Side-chain replacements in a minibinder against a transthyretin/hydroxyisourate hydrolase domain

The starting design is a 66-residue minibinder that lays two helices across strands and loops of its target, a transthyretin/hydroxyisourate hydrolase domain-containing protein from Rhodobacterales. All structures here are models, and every effect on binding comes from a computed score rather than an experiment.

Target sequence: MVSITSHILNGTDGTHAMNIPVRLVELKSQKLLVSGKTDGGGRLSLEIRSEDIYSSMACELVFSLKEYWKLKEITGGIAEIALRFSVFQEERSYHLPVIINPHSYSTWISS

Starting binder: NRREAMEALVASIAKNIVRNEKDLEILYRKASDFKEFIAESMGGYSDELAELFMSLFERLIKEKEQ

Predicted complex (target, then binder):
């Protein structure tokens, strides 16, 4: 099993971004590997079976923000964030945090 | 560099929290939540960044109450 985690914080008001749909897609095939949504603390945890992974597999973690901004009554906010990264067989976990604002975001791969 | 970028981000969040909230209890709850975010997400600088955040947060609250 390989763990893909994130934590989403709203950088404007300091709250956790809950109920954000997130999906992990393999880029070569466009296959949906796994999906979920952030919990009440803004945390996401996805797991991929080892048999579904090959070394240097290019993936995309996609955050859908349209409904989140709609509930906040914000028009024109960033609708989607797509983070591309590679999975390697020797690495068992990846943490991709995001701070979101209506018209900008910050992200980094946690080391 | 990476540390400087994270320090700037942390400072920005402290300012946004204090600017956009008047209730002291809610302010400290948001600060606590962000400290957890720092610990989980900001790597080997997390202790230093949490200290920077709380120092700036407390200073901004005192300035706001004056």
């Amino acid at each position: 099993m390989v763990s893909i985690t994130s934590h989403i914080l709203n950088g404007t008001d300091g709250t956790h971004a809950m109920n954000i749909p997130v999906r992990l897609v393999e880029l070569k095939s466009q296959k949906l590997l796994v999906s979920g949504k952030t919990d009440g603390g803004g945390r996401l945890s996805l797991e991929i079976r080892s048999e579904d992974i090959y070394s240097s597999m290019a993936c995309e973690l996609v955050f859908s923000l349209k409904e989140y901004w709609k509930l906040k009554e914000i028009t024109g906010g960033i609708a989607e964030i797509a983070l591309r990264f590679s999975v390697f067989q020797e690495e068992r976990s990846y943490h991709l945090p995001v701070i979101i604002n209506p018209h900008s975001y910050s992200t980094w791969i946690s080391s | 560099n990476r540390r400087e970028a994270m320090e700037a981000l942390v400072a920005s969040i402290a300012k946004n929290i204090v600017r956009n909230e008047k209730d002291l209890e809610i302010l400290y709850r948001k600060a606590s939540d962000f400290k957890e975010f720092i610990a989980e997400s900001m790597g080997g600088y997390s202790d230093e960044l949490a200290e920077l955040f709380m120092s700036l947060f407390e200073r901004l609250i005192k300035e706001k109450e004056q």

On the binder's first helix, M6 and L9 rest against target W108, while I13, N16, I17 and N20 follow the target's G11 to G14 stretch. On the second helix, binder F37 covers a largely nonpolar patch, E36 and E40 pair with target R43, and S41 and M42 reach target W108. Each step alters the reference, meaning the best design so far, and is compared with it.

Step 1. Binder S41 hydrogen-bonds to target H95, touches P97 and makes a backbone hydrogen bond with W108. What does S41→N do?

Result: The variant ranks worse. Asparagine keeps those contacts and adds hydrogen bonds to target H7 and S110, but the binder shifts, and its M6, L9 and I13 each lose a contact while others form. In this setting, fitting the longer side chain seems to cost more than it gains.

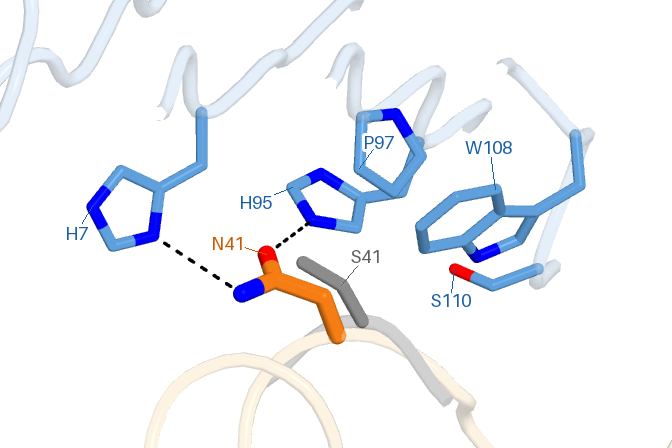
S41→N with target H7, H95, P97, W108 and S110, showing the old side chain in gray, the new in orange and target residues in blue. Dashes in these pictures mark polar contacts in a single prediction; only those that persist from model to model count as bonds in the text.

Step 2. Binder M42 leans on target W108. How does M42→A fare?

Result: Predicted binding is greatly reduced. Alanine only grazes the tryptophan, and although binder S41 now packs there, a methyl group is probably too short to replace methionine's nonpolar cover.

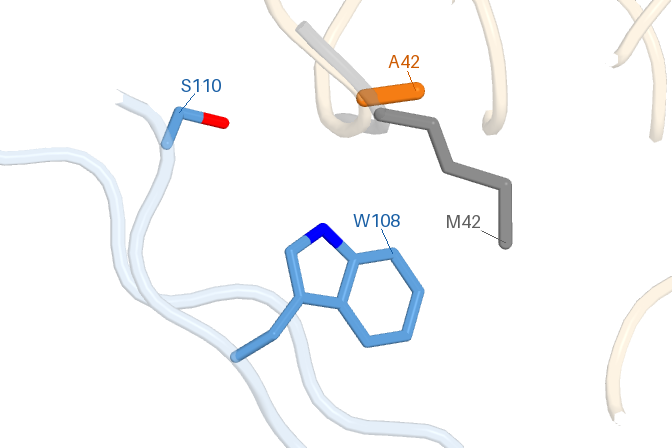
M42→A beside target W108 and S110.

Step 3. Binder I13 touches target G11, and S41 meets target H95, P97 and W108. What follows from I13→V + S41→N?

Result: The pair ranks better and becomes the reference. Valine lightly brushes target L9, G11 and I99, while N41 again adds bonds to target H7 and S110. Since asparagine alone ranks worse, the smaller residue at 13 may let those bonds form without displacing the first helix. Valine is not tested alone.

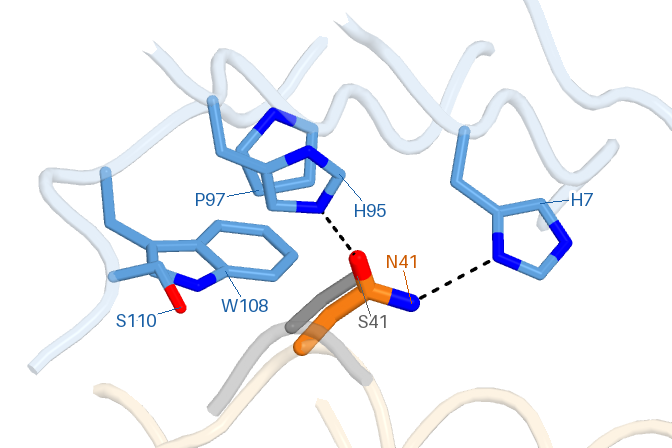
S41→N among target H7, H95, P97, W108 and S110.

Step 4. On the second helix, binder K30 touches target D13 and bonds to its backbone, while D33 lies against target H16. What is the effect of K30→Y + D33→S?

Result: This design comes out far behind in the prediction. Tyrosine contacts target D13 and T15 without the backbone bond, and serine hydrogen-bonds to target H16 and the G14 backbone. Losing either lysine's bond or the packing at 33 could be responsible.

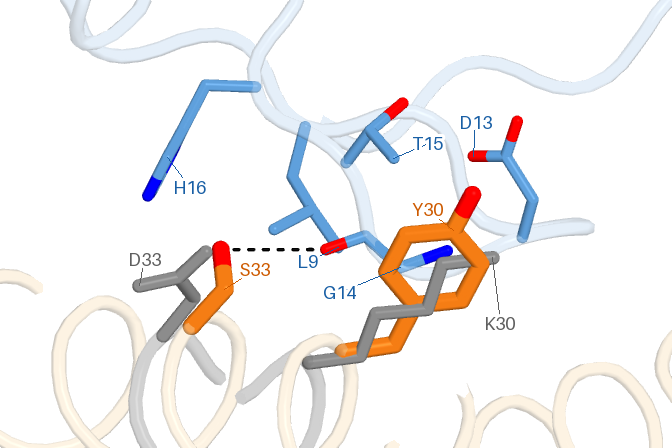
K30→Y + D33→S near target D13, G14, T15 and H16.

Step 5. Binder F37 sits on target H7, L9, I99 and W108, while G43, in a binder loop, has no lasting contact. How does F37→R + G43→N compare?

Result: It ranks far worse, and the binder cannot be placed with confidence. Putting a charge on a largely nonpolar patch is a likely cause, though losing the flexible glycine may contribute.

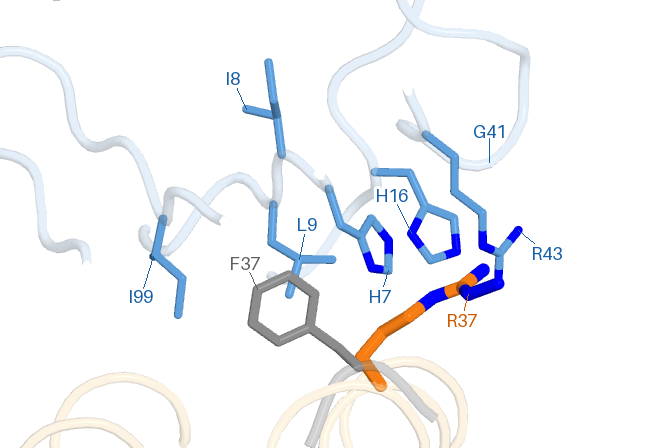
F37→R with target H7, L9, H16, R43 and I99.

Step 6. Binder N41 hydrogen-bonds to target H7 and H95, touches P97, and makes backbone bonds with W108 and S110. What happens with N41→L?

Result: The variant is predicted to bind far more weakly. Leucine rests on target P97 and W108 but makes none of those bonds. Binder F37 and M42 also lose target W108, and binder E36 loses its salt bridge. The site beside the histidines appears to need a polar side chain.

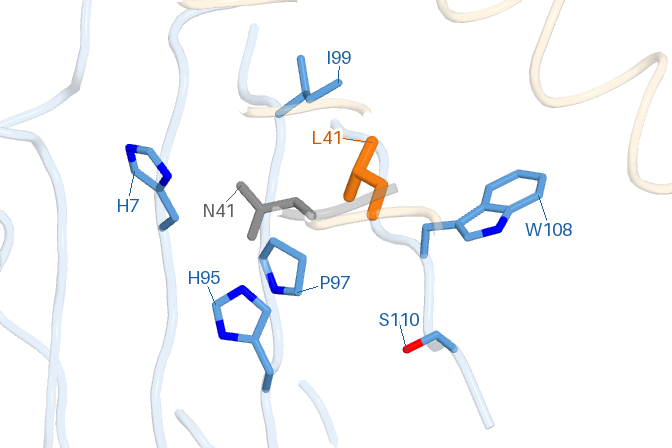
N41→L among target H7, H95, P97, W108 and S110.

Step 7. Binder R2 bonds to the backbone of target I109, and E40 hydrogen-bonds to target H7 and forms a salt bridge with R43. Where does R2→L + E40→P rank?

Result: It is far inferior by the score. Leucine finds no stable contact, and proline only skims target H7, H95 and S110. Besides removing polar links, the pair may distort the second helix, since proline lacks a backbone amide hydrogen.

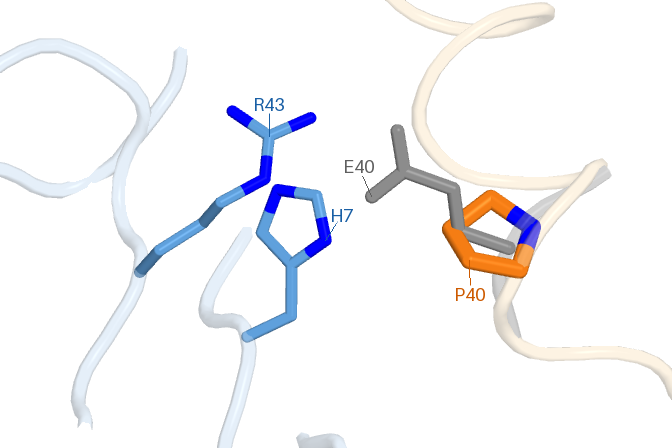
E40→P beside target H7 and R43.

Step 8. Binder V13 lightly meets target L9, G11 and I99, and F37 covers target H7, L9, I99 and W108. What comes of V13→S + F37→Y?

Result: Predicted binding is sharply reduced, with no reliable placement. Each replacement brings a hydroxyl toward nonpolar surface, where it may shed water without finding a partner. Either could be at fault.

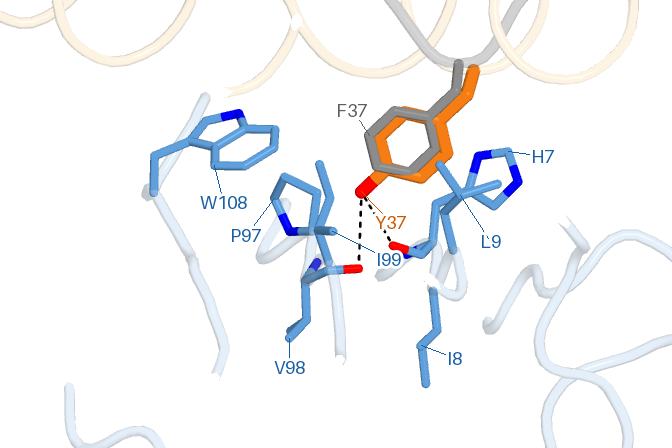
F37→Y with target H7, L9, P97, I99 and W108.

Step 9. Binder N20 bonds to the backbone of target T12, and E40 engages target H7 and R43. What does N20→V + E40→K do?

Result: The design ranks much worse. Valine touches target D13 but cannot keep the T12 bond, and lysine puts a positive charge near target R43. Binder K30 and D33 also lose packing. Repulsion and lost hydrogen bonds plausibly both count.

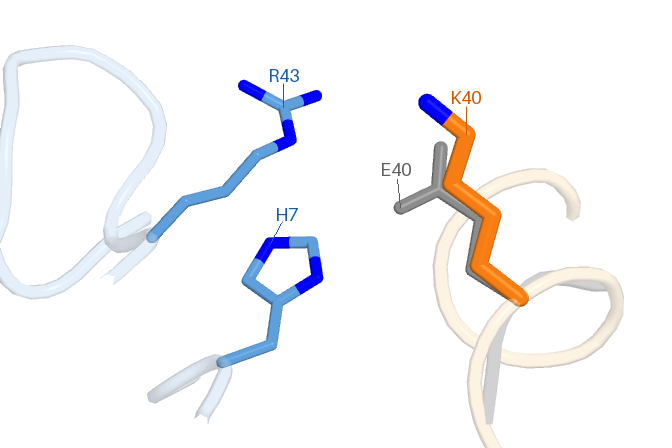
E40→K beside target H7 and R43.

Step 10. Binder N16 bonds to the backbone of target G11 and touches T12, while F34 rests on target L9. How does N16→R + F34→Q fare?

Result: It falls well behind in the prediction. Arginine still touches target T12 but bonds to N101 instead of G11, and glutamine stays against target L9. The exchanged bond may be a poor trade, or an amide may suit the leucine less than a ring does.

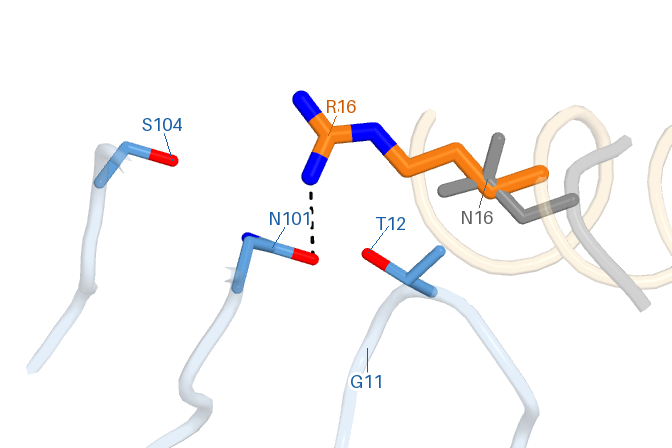
N16→R near target G11, T12, N101 and S104.

Step 11. Binder R2 bonds to the backbone of target I109, and I17 lies against target G14. What follows from R2→K + I17→Y?

Result: Much weaker binding is predicted, and the model settles on no trustworthy arrangement. Packing against glycine means lying close to the target's backbone, so tyrosine may be too bulky, though the loss of arginine could also matter.

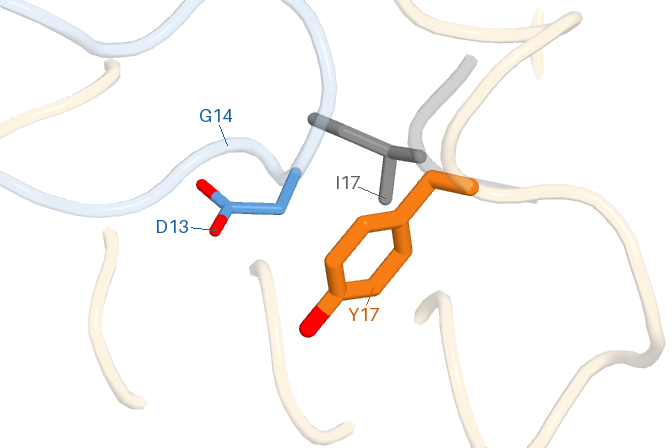
I17→Y near target D13 and G14, with the variant laid onto the reference's pose.

Step 12. Binder L9 nestles against target I99, S106 and W108, and I17 meets target G14. What is the effect of L9→F + I17→L?

Result: The pair is markedly inferior by the score, and its position on the target is uncertain. Both side chains stay hydrophobic, which suggests that size or shape matters at one or both sites.

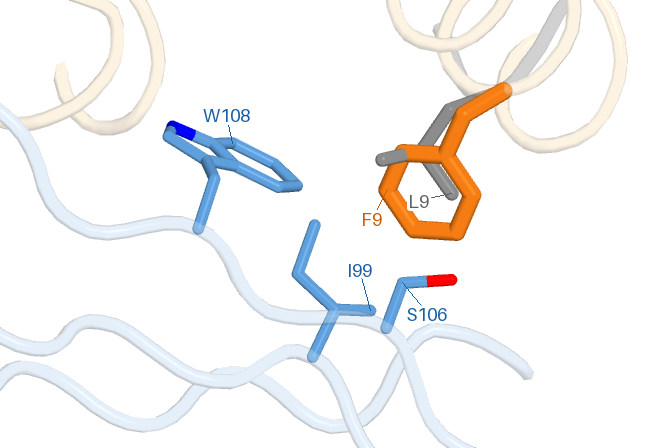
L9→F with target I99, S106 and W108.

Step 13. Binder M6, early in the first helix, touches target W108. What happens with M6→F?

Result: Predicted binding is improved, and F6 joins the reference. Phenylalanine contacts the same tryptophan, so the gain probably reflects a broader, more rigid surface against the indole ring.

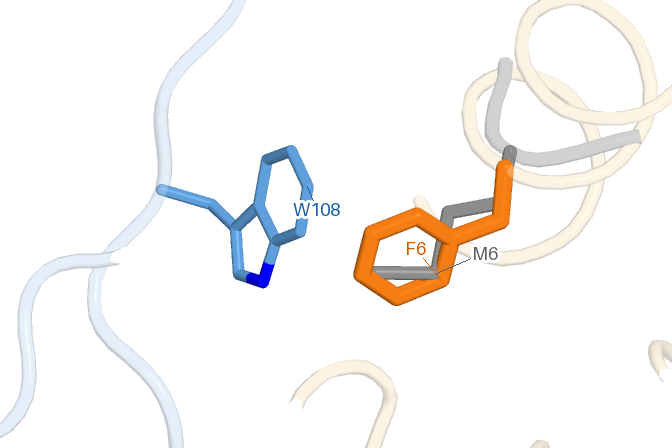
M6→F beside target W108.

Step 14. Binder L9 contacts target I99, S106 and W108, while E40 links to target H7 and R43. How does L9→F + E40→A compare?

Result: It ranks far worse, with no dependable bound model. Both variants carrying F9 fare this way, hinting at crowding, but neither isolates it, and alanine also removes the charge that pairs with target R43.

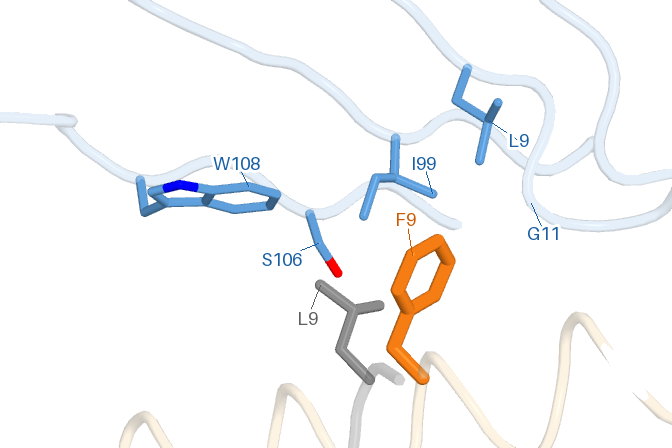
Binder L9→F among target L9, G11, I99, S106 and W108.

Step 15. Binder A5 has no consistent contact, and D33 now hydrogen-bonds to target H16 as well as touching it. What comes of A5→F + D33→I?

Result: This design is predicted to bind more tightly and becomes the reference. Phenylalanine reaches target S106 and W108, while isoleucine lies against target H16 without the hydrogen bond. Added nonpolar contact is the likely benefit, though the share of each replacement is unknown.

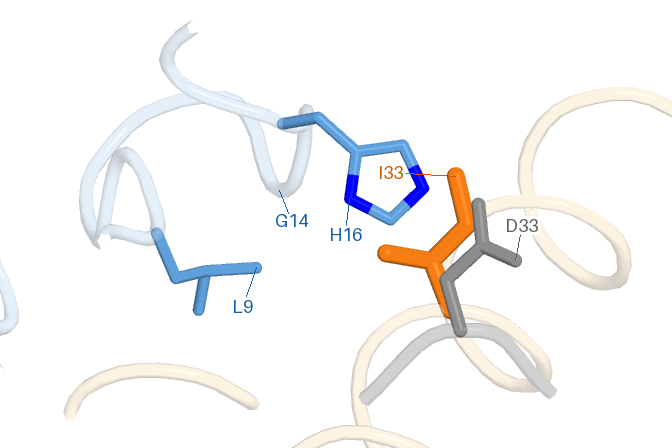
D33→I near target L9, G14 and H16.

Step 16. Binder K30 touches target D13 and bonds to its backbone, and E40 engages target H7 and R43. Where does K30→R + E40→D rank?

Result: Predicted binding is essentially unchanged, so the reference stays. Arginine keeps the backbone bond and also touches target G14 and T15. Aspartate keeps the salt bridge but meets target H7 without a hydrogen bond. Retaining both charges may suffice, or a small gain may offset a small loss.

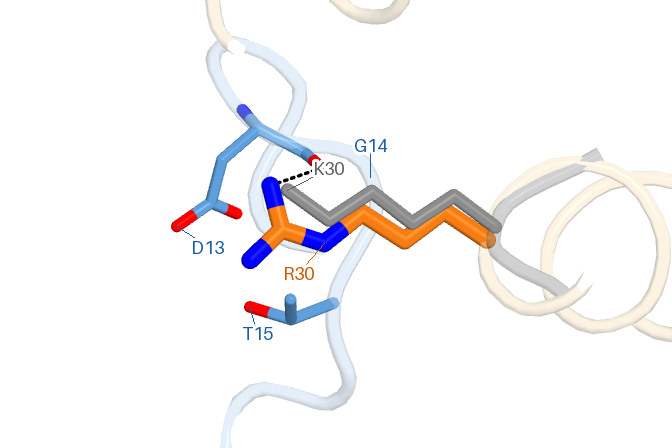
K30→R with target D13, G14 and T15.

Step 17. Binder I17 sits on target G14, and E40 bonds with target H7 and R43. What does I17→Y + E40→Y do?

Result: The variant comes out far behind in the prediction and cannot be positioned reliably. Crowding at 17 and loss of the acid at 40 are both plausible causes.

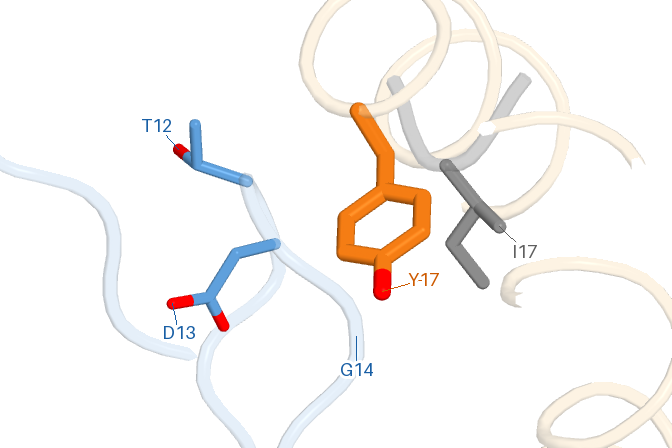
I17→Y near target T12, D13 and G14, with the variant laid onto the reference's pose.

The best design overall is the reference from step 15, carrying A5→F + M6→F + I13→V + D33→I + S41→N. It ranks far better than the start, and its interface is predicted with confidence.

Final binder: NRREFFEALVASVAKNIVRNEKDLEILYRKASIFKEFIAENMGGYSDELAELFMSLFERLIKEKEQ

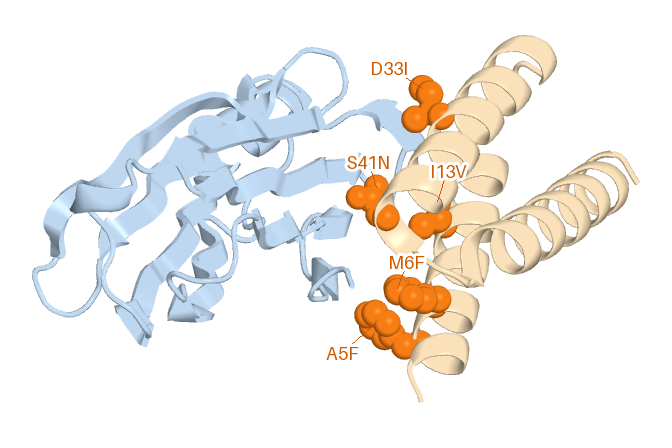
The final complex, with the target in pale blue, the binder in pale orange and side chains that differ from the start as orange spheres.

The predictions favor a binder that surrounds target W108 and the nearby strand surface with nonpolar side chains, here binder F5, F6, L9, F37 and M42. Single replacements support phenylalanine over methionine at 6 and methionine over alanine at 42. Beside target H7 and H95, they favor asparagine at binder position 41 when it is accompanied by the smaller valine at 13.

On the less direct evidence of paired replacements, they also favor an acid at binder position 40 facing target R43, and nonpolar residues at 33 and 34 against target H16 and L9. Hydrogen-bond donors at binder positions 16, 20 and 30 appear to suit the backbone of the target's G11 to D13 loop, with asparagine at the first two and lysine or arginine at the third.

The predictions argue most clearly against alanine at binder position 42 and leucine at 41. With less certainty, they argue against aromatic bulk at 9 or 17, a charge or hydroxyl at 37, and proline, lysine or any other loss of the acid at 40.